Interviewer: The target is mouse eukaryotic translation initiation factor 4E: ATVEPETTPTTNPPPAEEEKTESNQEVANPEHYIKHPLQNRWALWFFKNDKSKTWQANLRLISKFDTVEDFWALYNHIQLSSNLMPGCDYSLFKDGIEPMWEDEKNKRGGRWLITLNKQQRRSDLDRFWLETLLCLIGESFDDYSDDVCGAVVNVRAKGDKIAIWTTECENRDAVTHIGRVYKERLGLPPKIVIGYQSHADTATKSGSTTKNRFVV

The starting minibinder is: EKLTKAEKRALLQKAARELLDKLAKGKTEAERTEAMKSYLRFLARMKPDREEFKELDRILKEFLKDKRNHRWFIRALLREILELMEEAQ

Predicted starting complex, target first:
Amino acid sequence: ATVEPETTPTTNPPPAEEEKTESNQEVANPEHYIKHPLQNRWALWFFKNDKSKTWQANLRLISKFDTVEDFWALYNHIQLSSNLMPGCDYSLFKDGIEPMWEDEKNKRGGRWLITLNKQQRRSDLDRFWLETLLCLIGESFDDYSDDVCGAVVNVRAKGDKIAIWTTECENRDAVTHIGRVYKERLGLPPKIVIGYQSHADTATKSGSTTKNRFVV
Amino acid sequence: EKLTKAEKRALLQKAARELLDKLAKGKTEAERTEAMKSYLRFLARMKPDREEFKELDRILKEFLKDKRNHRWFIRALLREILELMEEAQ
Repeated sequence: ATVEPETTPTTNPPPAEEEKTESNQEVANPEHYIKHPLQNRWALWFFKNDKSKTWQANLRLISKFDTVEDFWALYNHIQLSSNLMPGCDYSLFKDGIEPMWEDEKNKRGGRWLITLNKQQRRSDLDRFWLETLLCLIGESFDDYSDDVCGAVVNVRAKGDKIAIWTTECENRDAVTHIGRVYKERLGLPPKIVIGYQSHADTATKSGSTTKNRFVV
Repeated sequence: EKLTKAEKRALLQKAARELLDKLAKGKTEAERTEAMKSYLRFLARMKPDREEFKELDRILKEFLKDKRNHRWFIRALLREILELMEEAQ
């Protein structure tokens, strides 16, 4: 008996999307195949103070993301700041900027600093940190968001801190716009004043209060 | 009540086109913000599949090319997802 000729057909690029989409998606319908891009890629870092290690050895990259959906997946997976041991930090920075003032993008910059008292850890820390993250990844300072480098939350026994870092402390319009919008997003009353400190001034102060370059 | 696949797709496309019309005709930031929130809440209820999202993306493509529109859409989406997660608790 003669079998039919088994000629291998010339490779034809069929719409691979149709075939692979149907076979892959019929087994599952993963909503994250259609993800909404952020304007920037972000890196989340964690710091845990282990006195047996150098500062850099204590700093770890957790994850990078560049979509709305990947942000929420990460946020829902990690510990709230209020549940961290004192001495820990989270940092969210644009991809390519390390969470240290010596970084080329940070060294001429500064931070809008929010200081919390001990009672605010329960009432404000986690909601302020989330609002800070949303300000960053949502580009809430519009064109001035290009001056944003990242944000840091410090969990400390004596009082927690949150700060947005910007790239150039001399960019008065950018810094003041960021501070005003940030204060409003946190819902701070007008009588509460927050300050912006250059990183260079912070690094040179010992036992003194760092001077605010701006206040809002 | 059950929707056919074709009915669901038609409703989704209609919602996206109505959003664009409201954004083009909106006279205030508040009106545009409300239109965006209504659209995103509708999407959350309908739970579009991958092909349905591709169709919606195509309809919104020109709108989202503008960087300001993109930021505004992303901020609204971030917030609405948070609100839906909190409501589910």

Designer: Every structure and outcome here reflects a computed prediction of the interface rather than a laboratory measurement.

Interviewer: The first step is L82F, at a leucine resting against the target's Trp72 and Leu130. What happens?

Designer: It scores level with the start, which remains the template, our best design so far. Phenylalanine meets the same two residues, so the extra bulk seems tolerated but unrewarded.

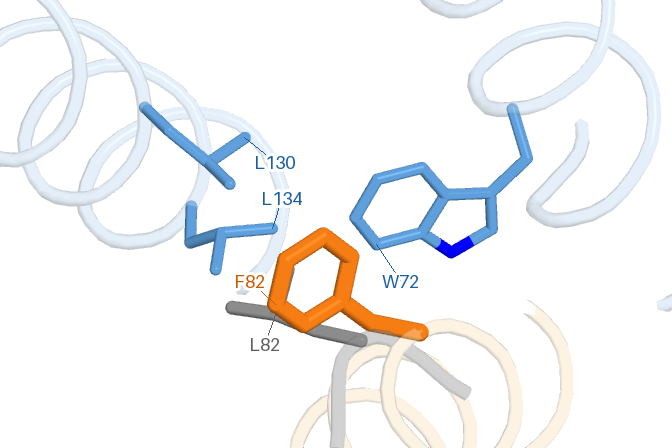
L82F beside target Trp72, Leu130 and Leu134, with the old side chain gray, the new one orange and target residues blue. The close-ups each come from a single predicted structure, whose polar contacts are dashed; a bond that most other predictions lack is treated as absent in the text.

Interviewer: What about L23I+L82K+M85Q? Binder Leu23 has no regular target partner, while Met85 shares target Trp72 with Leu82.

Designer: That scores far below the template. No reliable pose emerges, so contacts cannot explain the drop or single out a mutation.

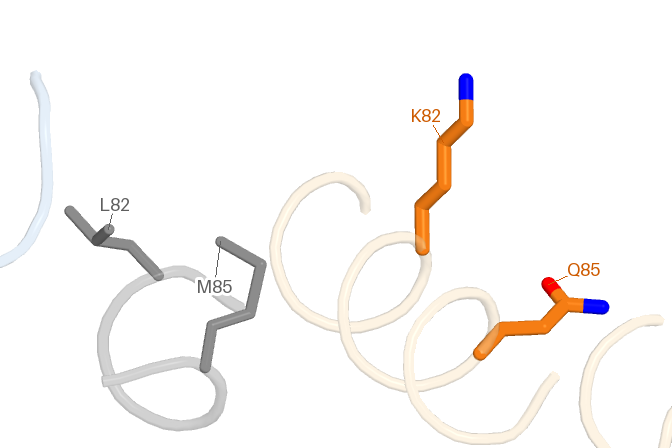
L82K and M85Q, with the old binder overlaid on the new pose.

Interviewer: And D49T+R75D+M85W? Besides Met85, this changes the binder's unengaged Asp49 and its Arg75, which hydrogen-bonds to the target backbone at Gly138 and Glu139 and forms a salt bridge with Asp142.

Designer: It also scores far below, without a dependable pose. Putting a negative charge beside an acidic target loop is a plausible cause, though it isn't isolated.

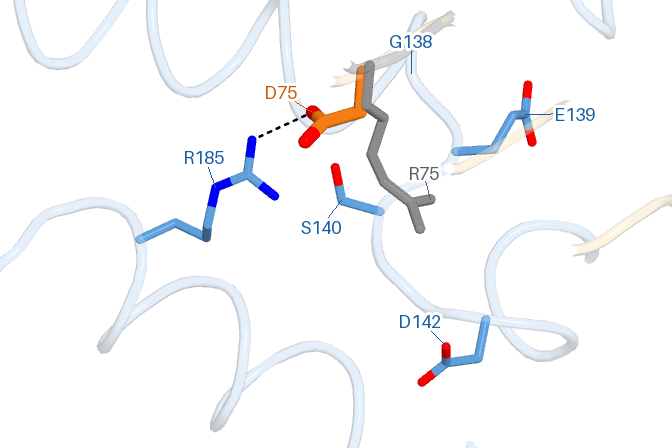
R75D with target Gly138, Glu139, Ser140, Asp142 and Arg185.

Interviewer: R79Y+L82K+M85Q revisits the pair facing target Trp72. Binder Arg79 pairs with target Glu131 but also sits near the positive Arg185.

Designer: This scores above the template and replaces it. Tyr79 hydrogen-bonds to Glu131 and lies against target Leu134, Lys82 keeps the leucine's partners, and Gln85 adds a hydrogen bond to target Asn76. Less charge repulsion and the new bonds probably help, though the credit can't be divided. Evidently L82K+M85Q is not harmful in every setting.

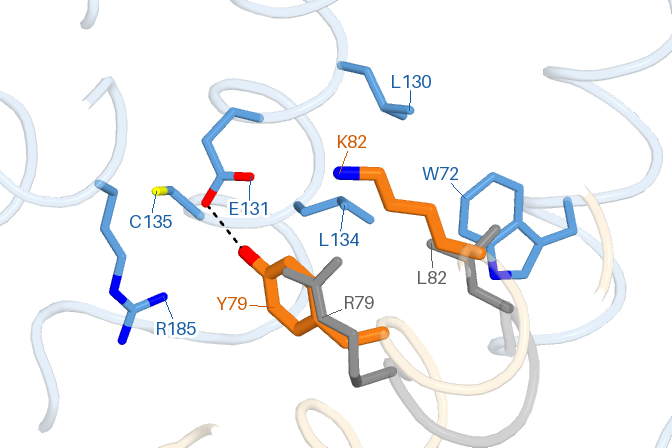
R79Y and L82K among target Trp72, Leu130, Glu131, Leu134 and Arg185.

Interviewer: From there, L40V+F53W+R71N? Binder Leu40 and Phe53 make no consistent target contact, while Arg71 forms salt bridges with target Asp142 and Asp143.

Designer: The variant scores below the template. Trp53 reaches target Val27 and Pro30, and Val40 stays unengaged, but Asn71 touches only target Glu139. A short, neutral amide cannot form salt bridges, and that loss likely outweighs the gains.

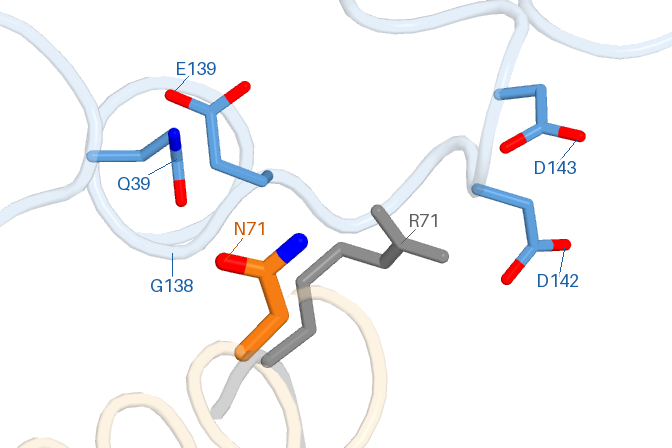
R71N near target Gln39, Glu139, Asp142 and Asp143.

Interviewer: How about R50K+F53Y+E83D? Of these binder residues, only Arg50 grazes the target, at Asn29 and Glu31.

Designer: It scores about even, so the template stays. Lys50 and Tyr53 both meet target Tyr33, and Asp83 finds no partner. Binder Gln85 slips off target Trp72, so small gains and losses may cancel.

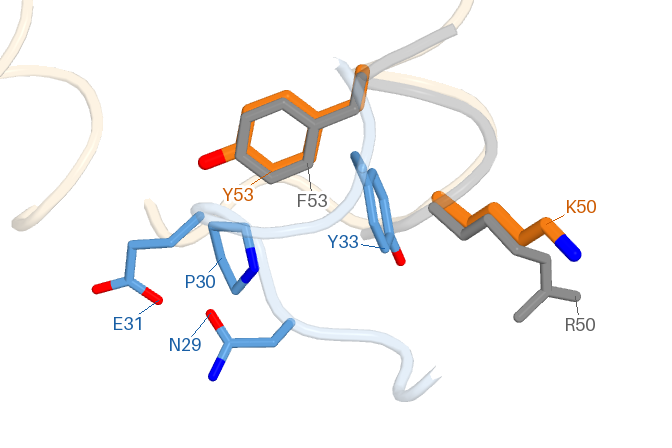
R50K and F53Y with target Asn29, Pro30, Glu31 and Tyr33.

Interviewer: A44F+R71L+F73Q changes the binder's unengaged Ala44, its salt-bridging Arg71, and Phe73, which leans on target His36.

Designer: That one scores below the template, and the pose shifts. Leu71 touches target Gln39 and Glu139 but cannot pair with the aspartates, while neither Phe44 nor Gln73 holds a target contact. Losing both the charge and the aromatic packing may be responsible.

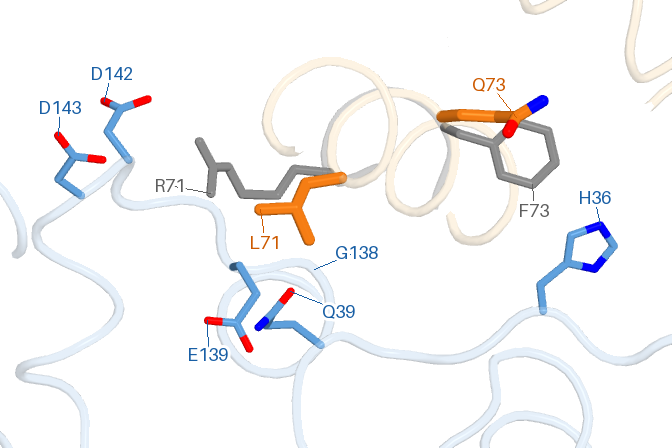
R71L and F73Q near target His36, Gln39, Glu139, Asp142 and Asp143.

Interviewer: What of A44Y+R71K+I74V? Alongside Ala44 and Arg71, it alters binder Ile74, nestled among target Leu38, Val68 and Gly138.

Designer: It scores far below the template. Lys71 hydrogen-bonds to the backbone of target Asp142 but makes no salt bridges. Val74 only brushes its neighbors, as Tyr44 does target Ile34. I infer that positive charge alone may not replace arginine's broad, forked tip, and that valine leaves a gap.

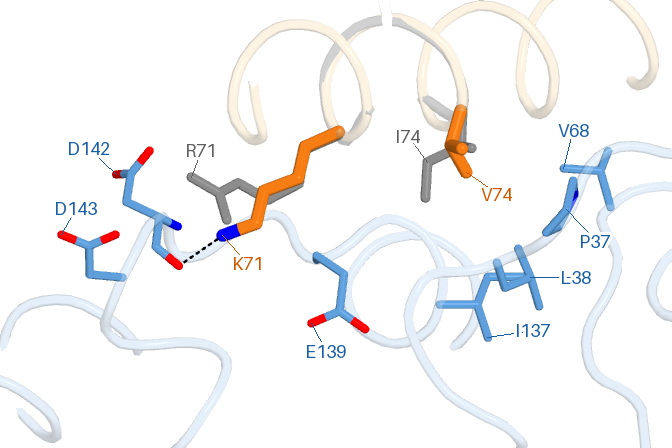
R71K and I74V with target Leu38, Val68, Glu139, Asp142 and Asp143.

Interviewer: Next is L64T, in the binder's third helix, at a residue with no lasting target contact.

Designer: It scores slightly above the template and is carried forward. Thr64 has no target partner either. Binder Tyr79 now rests against target Arg185, but the contacts don't clearly explain this small gain.

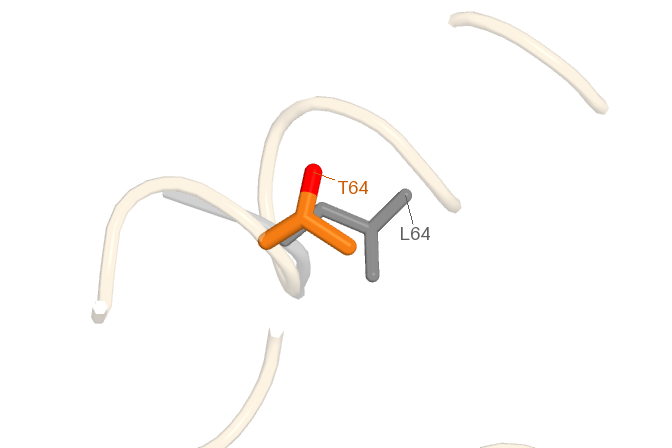
L64T, with no target residue close enough to draw.

Interviewer: And I81K+K82L+Q85Y? All three binder residues touch target Trp72, with Lys82 also on Leu130 and Gln85 bonded to Asn76.

Designer: The combination scores below the template. All three replacements keep Trp72 and gain neighbors, yet Tyr85 lacks the hydrogen bond to Asn76. That loss, or the cost of placing Lys81's charge against target Val68 and Trp72, could outweigh the broader packing.

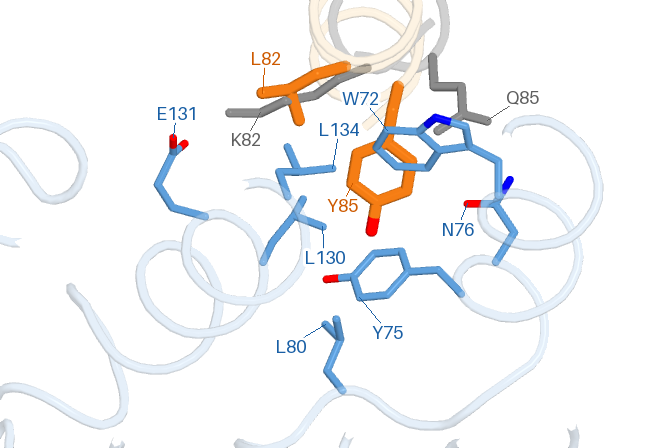
Q85Y and K82L beside target Trp72, Tyr75, Asn76, Leu130 and Leu134.

Interviewer: What does L60I+R68Q+E80A do? Binder Leu60 skims target His36, while Arg68 and Glu80 have no regular partners there.

Designer: Scoring slightly above, it becomes the template. Ile60 still skims His36, Gln68 grazes target Asp142, and Ala80 stays free. Elsewhere, binder Lys67 gains a salt bridge to target Asp146, and binder Leu78 a backbone hydrogen bond to Trp72, while Arg71 loses its bridge to Asp142. The benefit looks indirect.

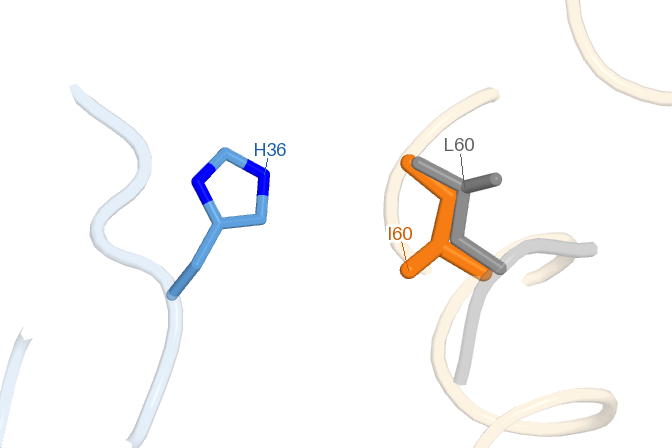
L60I next to target His36.

Interviewer: Then R71H+L77W+Y79L? Binder Arg71 still pairs with target Asp143, Leu77 sits against target His36 and Val68, and Tyr79 hydrogen-bonds to target Glu131 and Arg185.

Designer: This step scores far below the template. Trp77 keeps the same partners, but His71 retains only target Glu139, and Leu79 hardly reaches target Leu134. Removing polar links at two points along the helix is a likely cost, and tryptophan's bulk may add to it.

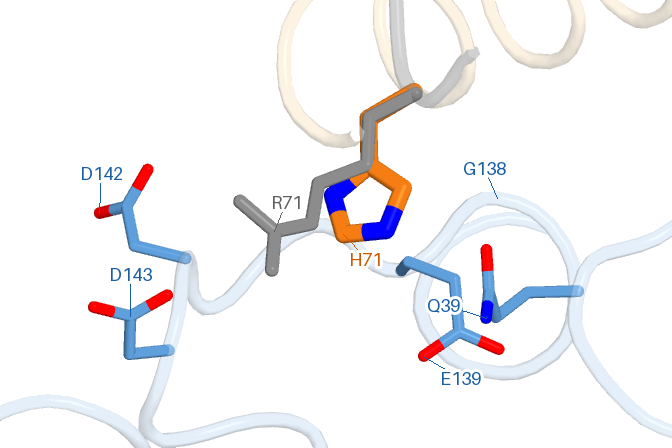
R71H with target Gln39, Glu139, Asp142 and Asp143.

Interviewer: How does D49N fare? That binder loop residue has no persistent target contact.

Designer: It scores on a par with the template and isn't kept. Asn49 is equally unengaged, suggesting that this charge matters little.

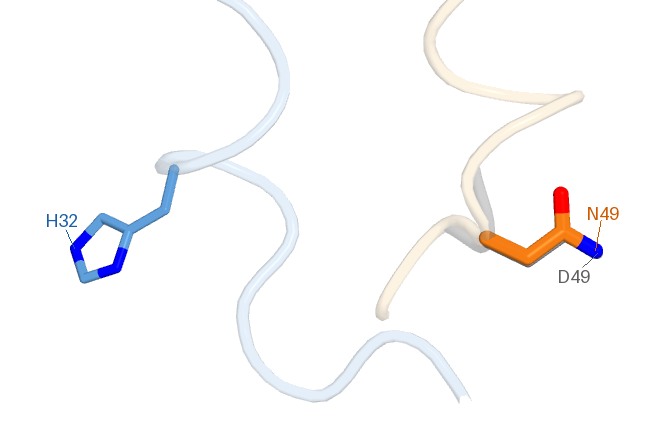
D49N near target His32.

Interviewer: Consider F73Y+R75H+K82Y. Binder Phe73 meets target His36, Arg75 grips the target loop from Gly138 to Asp142, and Lys82 lies across target Trp72 and Leu130.

Designer: It scores below the template, with a shifted pose. Tyr73 adds a hydrogen bond to His36 and Tyr82 keeps both partners, but His75 leaves the loop and bonds to target Arg185. Histidine probably lacks the reach and charge to hold that loop.

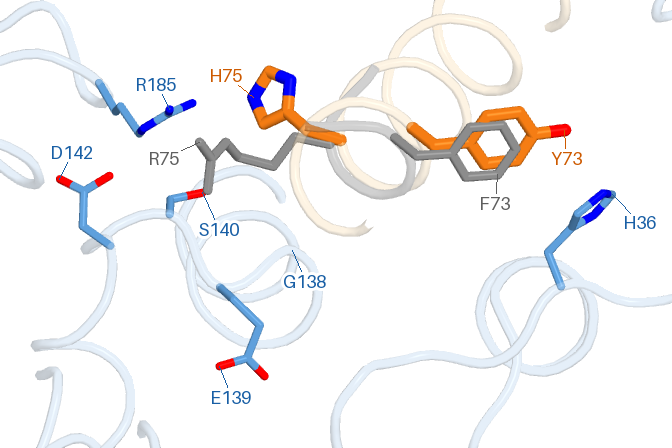
R75H and F73Y with target His36, Gly138, Glu139, Asp142 and Arg185.

Interviewer: And D49T+K54E+R58K? Among these binder residues, only Lys54 even brushes the target, at Ile34.

Designer: They score level with the template, which stands. Thr49 meets target Glu26, Glu54 still brushes Ile34, and Lys58 stays clear. This edge of the interface seems to tolerate even a charge reversal.

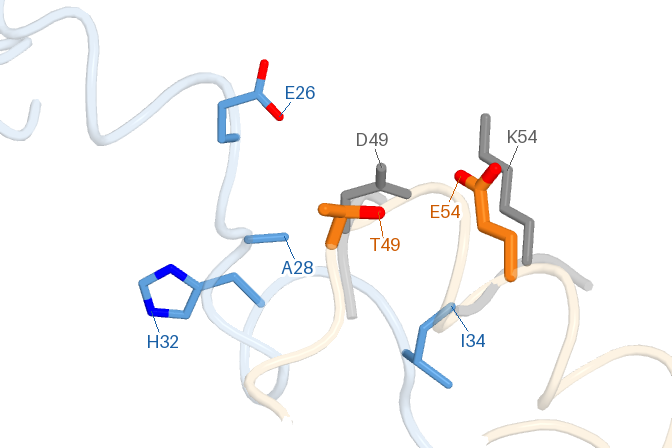
D49T and K54E near target Glu26, Ala28, His32 and Ile34.

Interviewer: What about D49H+Y79N+K82L? It changes the binder's free Asp49, the Tyr79 bonded to target Glu131 and Arg185, and the Lys82 on target Trp72 and Leu130.

Designer: It scores about the same, leaving the template unchanged. His49 is unengaged, Leu82 keeps both partners, and Asn79 loses the hydrogen bonds, so those appear dispensable here. Leucine, or a new salt bridge from binder Glu29 to target Arg185, may compensate.

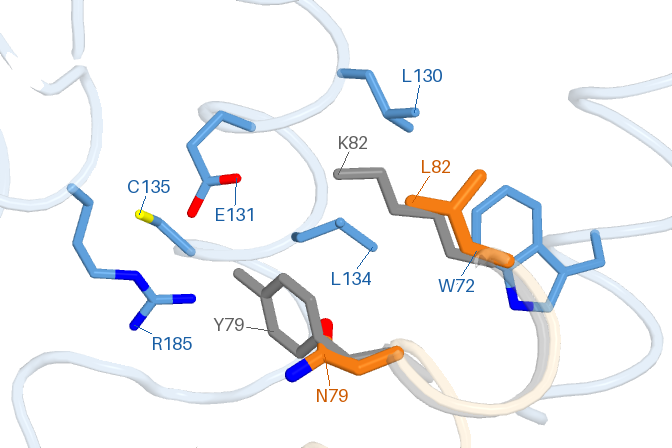
K82L and Y79N among target Trp72, Leu130, Glu131, Leu134 and Arg185.

Interviewer: Which design ranks highest overall?

Designer: The one carrying L60I+L64T+R68Q+R79Y+E80A+L82K+M85Q. It scores far above the start and has a confidently predicted interface: EKLTKAEKRALLQKAARELLDKLAKGKTEAERTEAMKSYLRFLARMKPDREEFKELDRIIKEFTKDKQNHRWFIRALLYAIKELQEEAQ

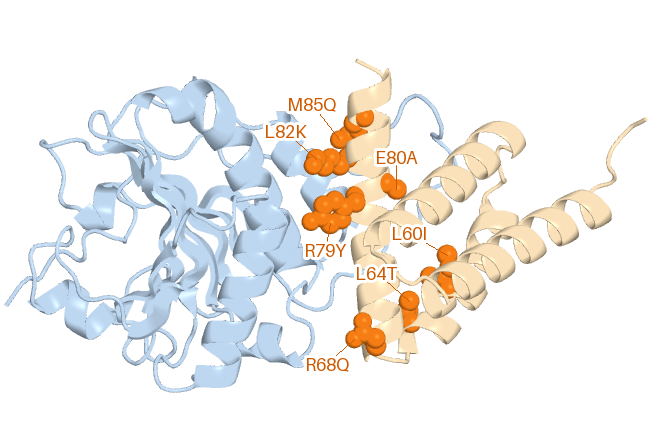
The final complex, with the target pale blue, the binder pale orange and side chains that differ from the start as orange spheres.

Interviewer: So what does this target want from a binder?

Designer: The predictions favor an interface carried by the binder's fourth helix, with a hydrophobic center and polar flanks. Binder Phe73, Ile74, Leu77, Leu78 and Ile81 cover the target surface around His36, Val68, Trp72 and Leu134. Beside them, arginines at 71 and 75 engage the target's acidic stretch from Glu139 to Asp143. Every variant replacing either scores lower, though always alongside other mutations.

At binder position 79, the predictions lean toward a neutral polar side chain near target Glu131 and Arg185. Position 82 accepts leucine, phenylalanine or lysine in suitable settings, each offering hydrocarbon surface to target Trp72, and glutamine at 85 can hydrogen-bond to target Asn76.

With the same caution about combined mutations, the predictions discourage shrinking Ile74, removing the ring at 73, putting a charge at 81, or trading either arginine for extra contacts at the rim.